# A minibinder against a bacterial sigma-70 family factor

The surface this binder covered, on a bacterial RNA polymerase sigma factor of the sigma-70 family, was formed mostly by helices in the target's C-terminal part and an adjoining acidic loop. Aliphatic and aromatic side chains lay there among charged ones. The 68-residue binder began with its third helix across this surface.

Target sequence: MESPLKTKSIRTFGGHFALSWLEEVMALPLRKQSNLDYEQARHIVEECYDSILAYCTRHAPAGYEAADLAQETFLRFVRTRSYQDRGRPIAYLMTIARNVCIDAGRKNRLQTVPLDFEPADPEDEFCADVRKALESLPDEPRELLEMRYGFGLQVNEIARMFDESRYATRRKIKKALELLHEELKG

Starting binder: MLSKRKKKFQKALKRVEKKIKDNPDFDPIYKKIIRPFKSPKGPSPDTLDYLNYILNLLYEISEILEEK

In silico complex, binder last:
Amino acid sequence: MESPLKTKSIRTFGGHFALSWLEEVMALPLRKQSNLDYEQARHIVEECYDSILAYCTRHAPAGYEAADLAQETFLRFVRTRSYQDRGRPIAYLMTIARNVCIDAGRKNRLQTVPLDFEPADPEDEFCADVRKALESLPDEPRELLEMRYGFGLQVNEIARMFDESRYATRRKIKKALELLHEELKG
Amino acid sequence: MLSKRKKKFQKALKRVEKKIKDNPDFDPIYKKIIRPFKSPKGPSPDTLDYLNYILNLLYEISEILEEK
């Protein structure tokens, strides 16, 4: 999302790999599949791919490509068939993406600090003050703001992701905004 | 897809602009941050989601500041 497509990944095809991969995986039935299941999965991938790729770009450990982590996210989504329409698919997929990135970091402990980039893109330069402030936050406050205001998850969805109450989650998000404001002042 | 993202960005930008206009106590850095978003060309389509995220953060901080 934030300009990973501009410098290093302009030559990637964005959602192309996920869509062609999905068609191949869904066409190989290990179990009986309804057309509705395939069409629902395709729609969800089309709607959510850019967001999942953006998350993976920001959270990929050293040695992992964001597109590979995004594909793994959607693979887990379609292989388990555990998704039920209890909420919005973006929240479910973000939970998987978060777990995929955590799992990747454990297997490759070269470096866990996300290099969220100082890309050479001029438009990213306009956001440098906010980006620097966000990067200075501890990991949890920064991720809470990202989930809530970047990817639009609801507080109850974030609470479930972090296994905390809605009340605690709302309080932590407010604290994260206060921390961000203090960094923007300095 | 692009149309939805552009609408979301434009709504977020207008919301922040209103906060700046209605609150002279707003930090000048907020005005600096959003000035390029209003260029004649506008932001590139590839950055709309991230800029929307930044605008949402600025708006929510402004809400906290108004609470005292």

All structures and outcomes were computed, not measured, and each verdict on binding came from a prediction of the interface. Every trial modified the best design so far and was compared with it. Residues numbered above 68 are the target's; the others are the binder's unless stated otherwise.

## Trial 1: I64L

Ile64, in the third helix, lay against the target's Lys174 and Leu177. With leucine there, predicted affinity was essentially unchanged, and the starting design was kept. Leu64 touched the same residues, suggesting that either branched shape served.

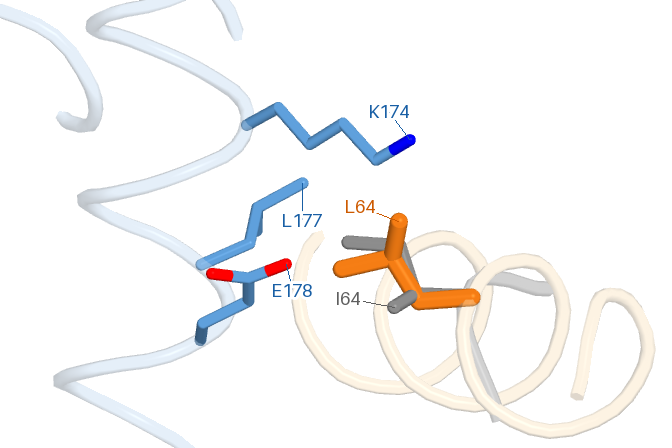
I64L near Lys174, Leu177 and Glu178, with the old side chain gray, the new one orange and target residues blue. Each close-up shows one of several predicted models, with close polar atoms joined by dashes; the text follows the consensus of the predictions, so the two can differ.

## Trial 2: Y30K/P36N/I54V

In the second helix, Tyr30 grazed His181 and Leu184 while Pro36 rested on Phe126; in the third, Ile54 met Val130. The combination ranked worse and was dropped. Lys30 had no lasting target contact, Asn36 lay against Glu123, and Val54 touched Phe126 and Val130. Other contacts appeared, including an Arg35 salt bridge to Glu125, but no single replacement could be blamed for the decline.

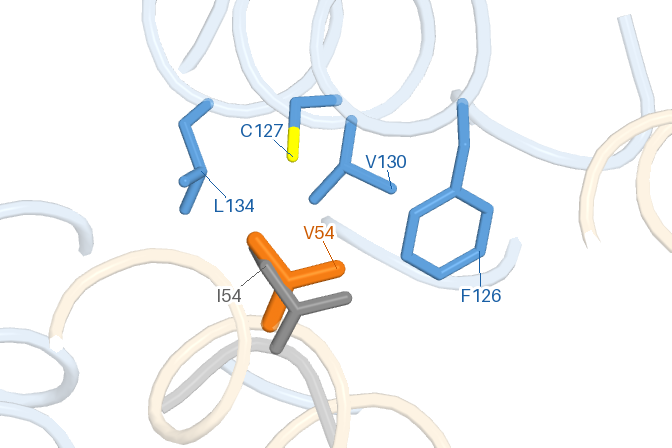
I54V with Phe126, Cys127, Val130 and Leu134.

## Trial 3: I54A

Ile54, the neighbor of Val130, was shortened to alanine. The predicted effect was positive, making this the best design so far. The binder shifted: Ala54 touched Phe126 as well as Val130, Ile29 reached Phe126, and Lys32 met Glu125 and Phe126. A lone methyl group probably let the helix settle more comfortably while keeping a nonpolar contact.

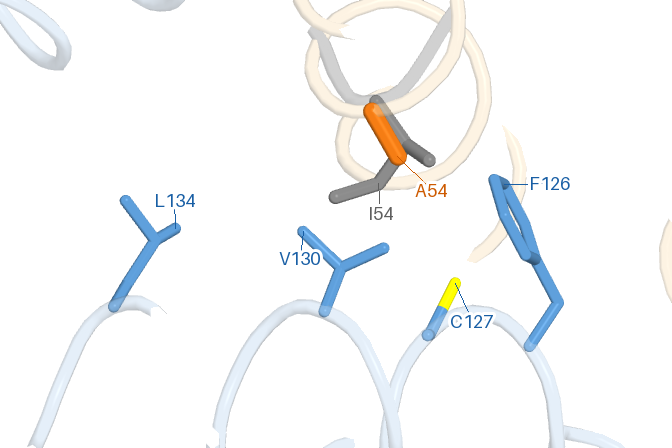
I54A with Phe126, Cys127, Val130 and Leu134.

## Trial 4: P45I

Pro45, at the start of the third helix, had no persistent target contact. The isoleucine variant was predicted to bind far worse and was discarded. Ile45 made no lasting contact either, and distant Ile64 lost touch with Glu178. The contacts hardly explained so large a change; proline may have helped set the helix's starting geometry.

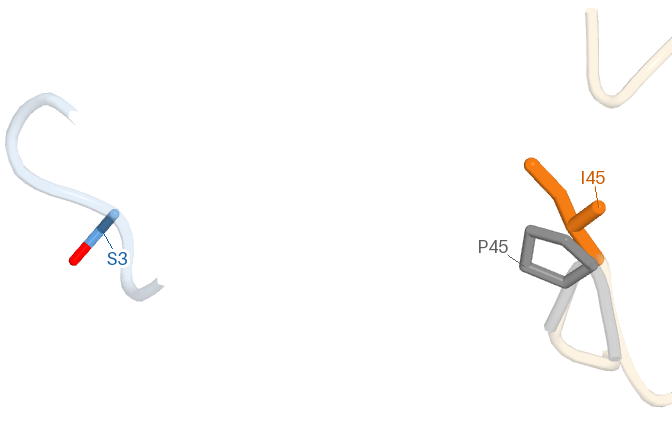
P45I with the target's Ser3.

## Trial 5: Y53L

Tyr53, in the third helix, lay against Leu134, Glu146, Tyr149 and Gly150 and hydrogen-bonded to the Glu146 backbone. Predicted affinity fell sharply with leucine, so tyrosine stayed. Leu53 retained only Tyr149 and Gly150, and in the shifted pose Ile29 and Lys32 lost their contacts around Phe126. Leucine apparently lacked the reach of the ring, and it had no hydroxyl for hydrogen bonding.

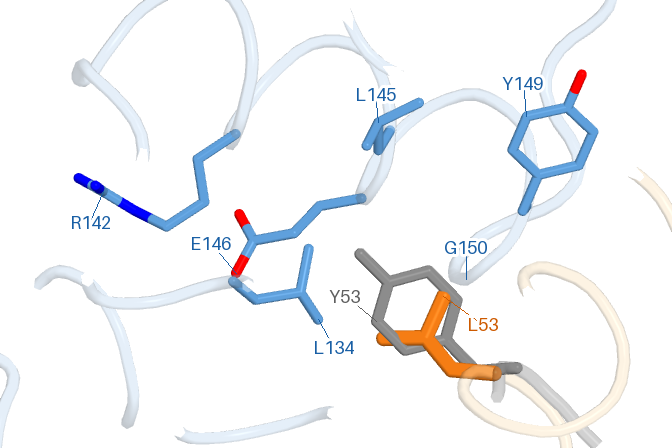
Y53L with Leu134, Leu145, Glu146, Tyr149 and Gly150.

## Trial 6: Y50R

Tyr50, a helical turn earlier, leaned on Cys127 and Arg131. Arginine ranked much worse and was rejected. The binder moved, and Arg50 found no steady partner. A flexible cation was probably a poor substitute for a flat ring beside the positively charged Arg131.

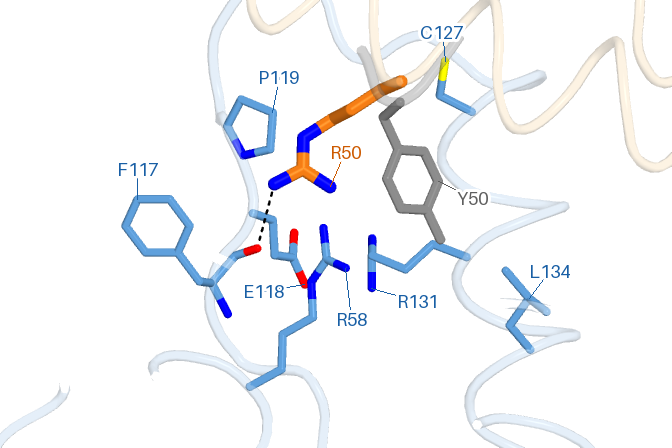
Y50R with the target's Arg58, Cys127, Arg131 and Leu134.

## Trial 7: P36D

Pro36 no longer held any regular target contact in the best design so far. With aspartate, the binder was predicted to bind better, and the replacement was carried forward. Asp36 lay against Phe126 and hydrogen-bonded to the Cys127 backbone, plausibly anchoring the target's loop. The pose shifted again: Asp25 reached His181 and Lys185 and Thr47 met Phe126, while Ile29 and Lys32 left that loop.

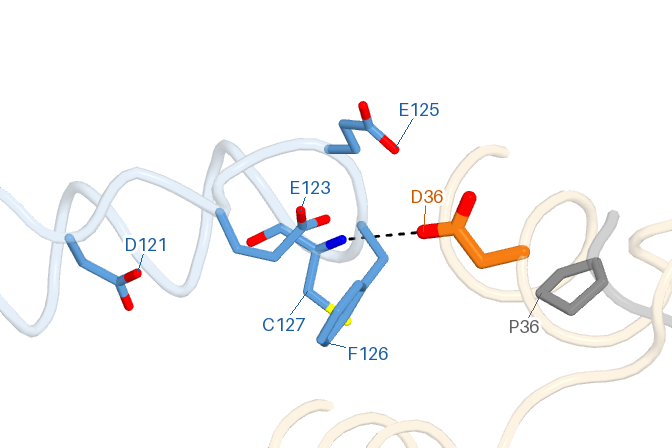
P36D with Glu123, Glu125, Phe126 and Cys127.

## Trial 8: T47N/A54H/K68Q

Thr47 and Ala54, in the third helix, touched Phe126 and Val130 respectively, and terminal Lys68 formed a salt bridge with Glu178. The joint predicted effect was strongly negative, and none was kept. Asn47 still met Phe126, His54 pressed against Cys127, Val130 and Arg131, and Gln68 only brushed Glu178. Crowding at position 54 and the lost salt bridge were both plausible causes.

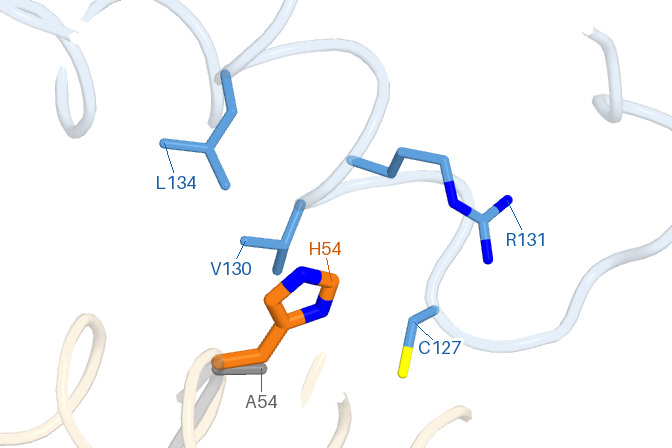
A54H with Cys127, Val130, Arg131 and Leu134.

## Trial 9: Y50F

Tyr50 now touched Phe126, Cys127 and Arg131. Removing its hydroxyl left the ranking about the same, and tyrosine was retained. Phe50 lay against Cys127, Val130, Arg131 and Leu134, which suggested that the ring mattered more than the hydroxyl.

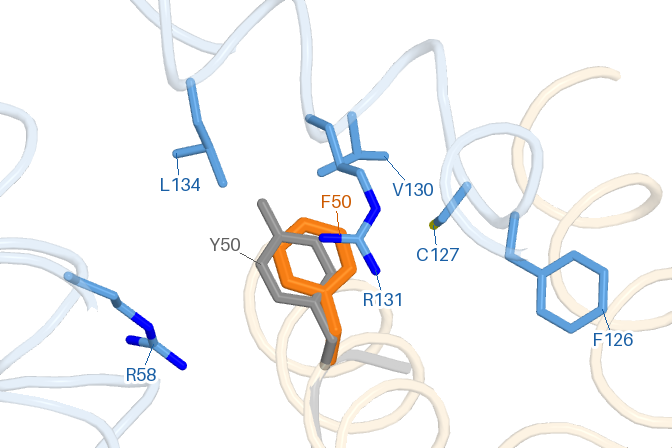
Y50F with Phe126, Cys127, Val130, Arg131 and Leu134.

## Trial 10: F26N

Phe26, in the second helix, rested on His181. Asparagine caused a steep fall in predicted affinity and was not adopted. Asn26 had no stable target contact, the pose changed, Asp25 lost His181 and Lys185, and Arg5 lost its salt bridge to the target's Asp50. The hydrophobic ring may have braced this part of the binder.

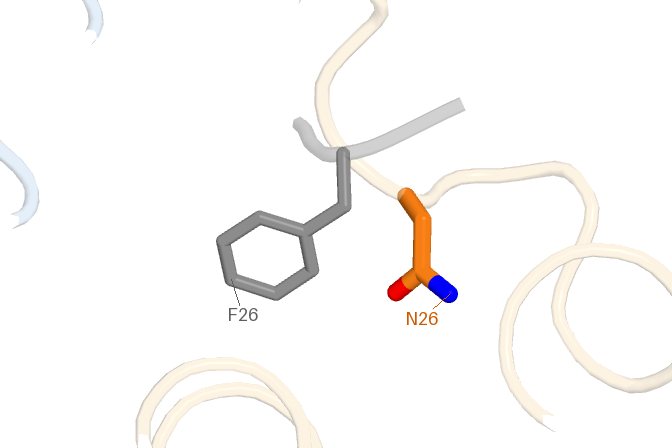
F26N, with the old binder laid onto the new pose and no target residue near enough to draw.

## Trial 11: L51Y/Y53D/A54G

In the third helix, Leu51 touched Cys127, Ala54 touched Val130, and Tyr53 spanned Leu134, Leu145, Glu146, Tyr149 and Gly150. The variant ranked far worse and was set aside. No reliable pose emerged, so new contacts could not be assigned. An aspartate near Glu146 and a helix-loosening glycine could each have contributed.

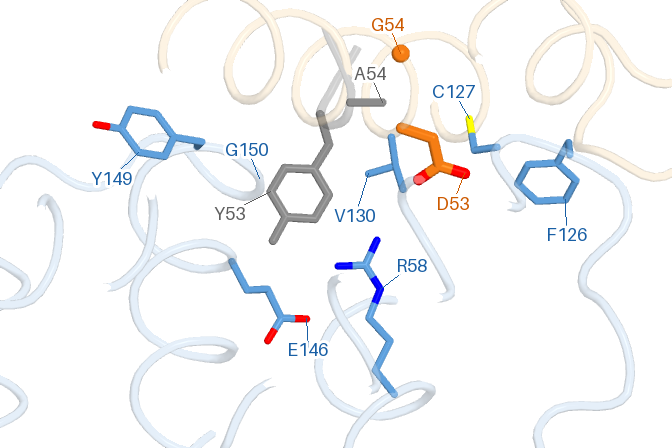
Y53D and A54G, laid onto the earlier design's pose, with Val130, Glu146, Tyr149 and Gly150.

## Trial 12: F26Y/Y50N/A54P

Phe26 contacted His181, Tyr50 lay on Phe126, Cys127 and Arg131, and Ala54 faced Val130. This combination was predicted to bind much worse and went no further. Tyr26 held no regular contact, Asn50 merely grazed Arg131, and Pro54 touched Cys127 and Val130. Tyr30 gained a hydrogen bond to His181, but Arg5 and Asp25 lost their partners. The missing ring at position 50 and a proline within the helix were likely liabilities, though neither was isolated.

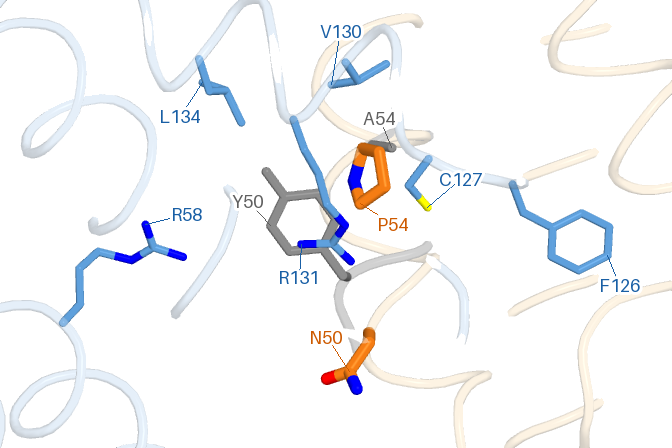
Y50N and A54P with Phe126, Cys127, Val130 and Arg131.

## Trial 13: M1S/D25F/T47Q

Met1 had no settled target contact, Asp25 in a loop hydrogen-bonded to His181 and touched Lys185, and Thr47 met Phe126. Predicted affinity rose, and all three replacements entered the best design so far. Phe25 spread over His181, Leu184 and Lys185, while Phe26 left His181. Gln47 kept the Phe126 contact and Ser1 remained free. Covering Leu184 with a ring was a plausible source of the gain, but the replacements were not tested separately.

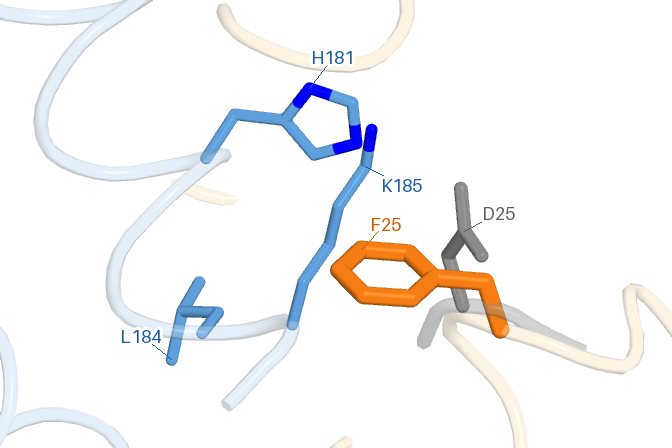
D25F with His181, Leu184 and Lys185.

## Trial 14: Y50F

In this background, Tyr50 touched the target's Arg58, Cys127 and Arg131. The predicted effect of phenylalanine was again neutral, and the design stood as it was. Phe50 gave up Arg58 but added Val130 and Leu134, apparently an even exchange.

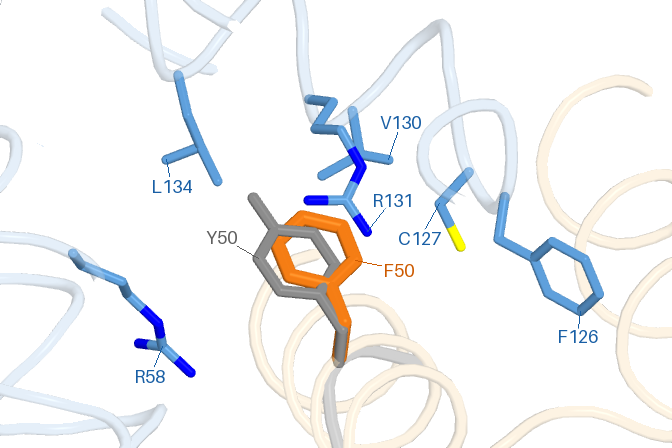
Y50F with the target's Arg58, Cys127, Val130, Arg131 and Leu134.

## Trial 15: A54D

Ala54 still sat against Val130. The aspartate variant ranked far worse, so alanine remained. Asp54 touched Cys127 and Val130, and Tyr50 lost Cys127. Placing a carboxylate in this snug, nonpolar spot probably cost hydration and disturbed the neighboring ring.

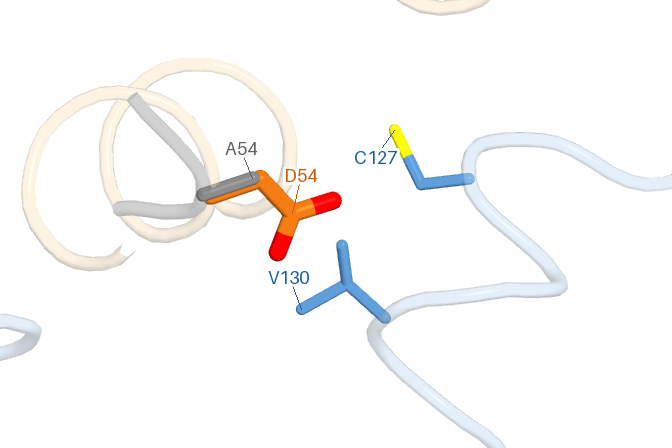
A54D with Cys127 and Val130.

## Trial 16: R5Q/Y50I/L65V

Arg5, in the first helix, formed a salt bridge with the target's Asp50. Tyr50 touched the target's Arg58, Cys127 and Arg131, and Leu65 met His181. Together the replacements were predicted to bind worse and were left out. Gln5 had no steady partner, Ile50 kept only Cys127, and Val65 stayed on His181. Losing either the salt bridge or the ring could have accounted for the decline.

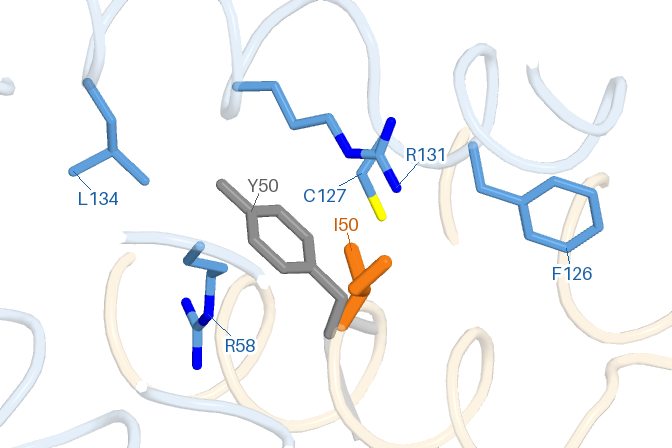
Y50I with the target's Arg58, Cys127 and Arg131.

## Trial 17: K32Y/Y50T/E67R

Lys32 and Glu67 formed salt bridges with Asp129 and Lys174 respectively, while Tyr50 lay on the target's Arg58, Cys127 and Arg131. Predicted affinity fell heavily, and the variant was abandoned. Its placement was too uncertain to assign contacts. Removing the ring, neutralizing one paired charge and reversing another could all have played a part.

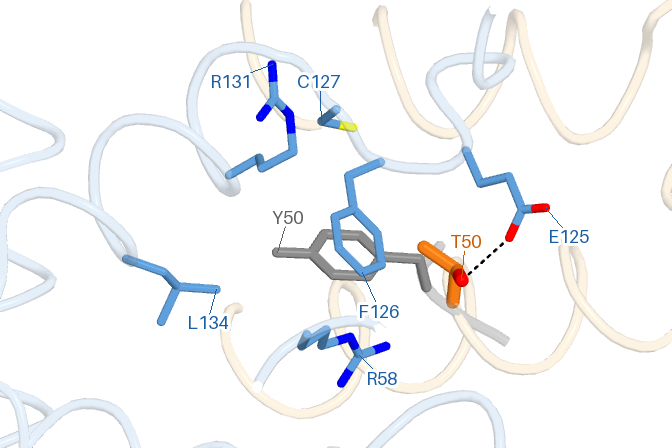
Y50T with the target's Arg58, Phe126, Cys127 and Arg131.

## The resulting design

The best design overall came from trial 13 and carried M1S/D25F/P36D/T47Q/I54A. It ranked far better than the start, with a confidently predicted interface.

Final binder: SLSKRKKKFQKALKRVEKKIKDNPFFDPIYKKIIRDFKSPKGPSPDQLDYLNYALNLLYEISEILEEK

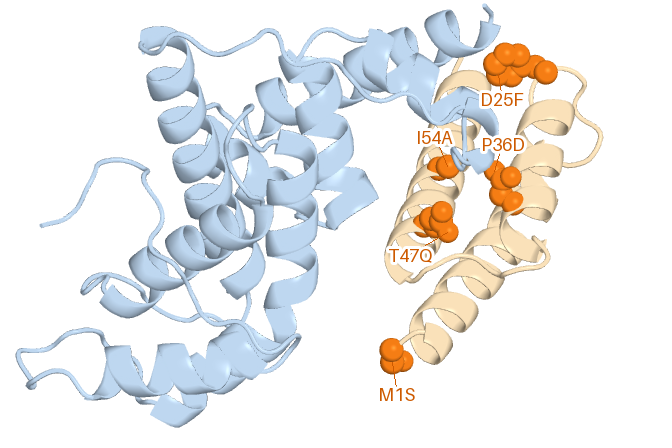
The whole final complex, with the target pale blue, the binder pale orange and side chains differing from the start as orange spheres.

## What the target wants from a binder

The predictions favored a third helix carrying tyrosine at 53, reaching from Leu134 to the Glu146 backbone and Tyr149, an aromatic ring at 50 beside Cys127 and Arg131, and a small alanine at 54 against Val130. Leu57, Ile61 and Leu65 continued the nonpolar face toward Leu180 and His181, although their individual worth was untested. Position 64 accepted isoleucine or leucine.

Around this core, the models favored aspartate at 36 bonding to the Cys127 backbone and, as part of a combined change, phenylalanine at 25 over Leu184. The final model also paired Arg5, Lys32 and Glu67 with the target's Asp50, Asp129 and Lys174.

The predictions argued against nonaromatic residues at 50, loss of the tyrosine at 53, and bulk or negative charge at 54. They also favored keeping Phe26 and Pro45, whose value seemed to lie more in shaping the binder than in touching the target.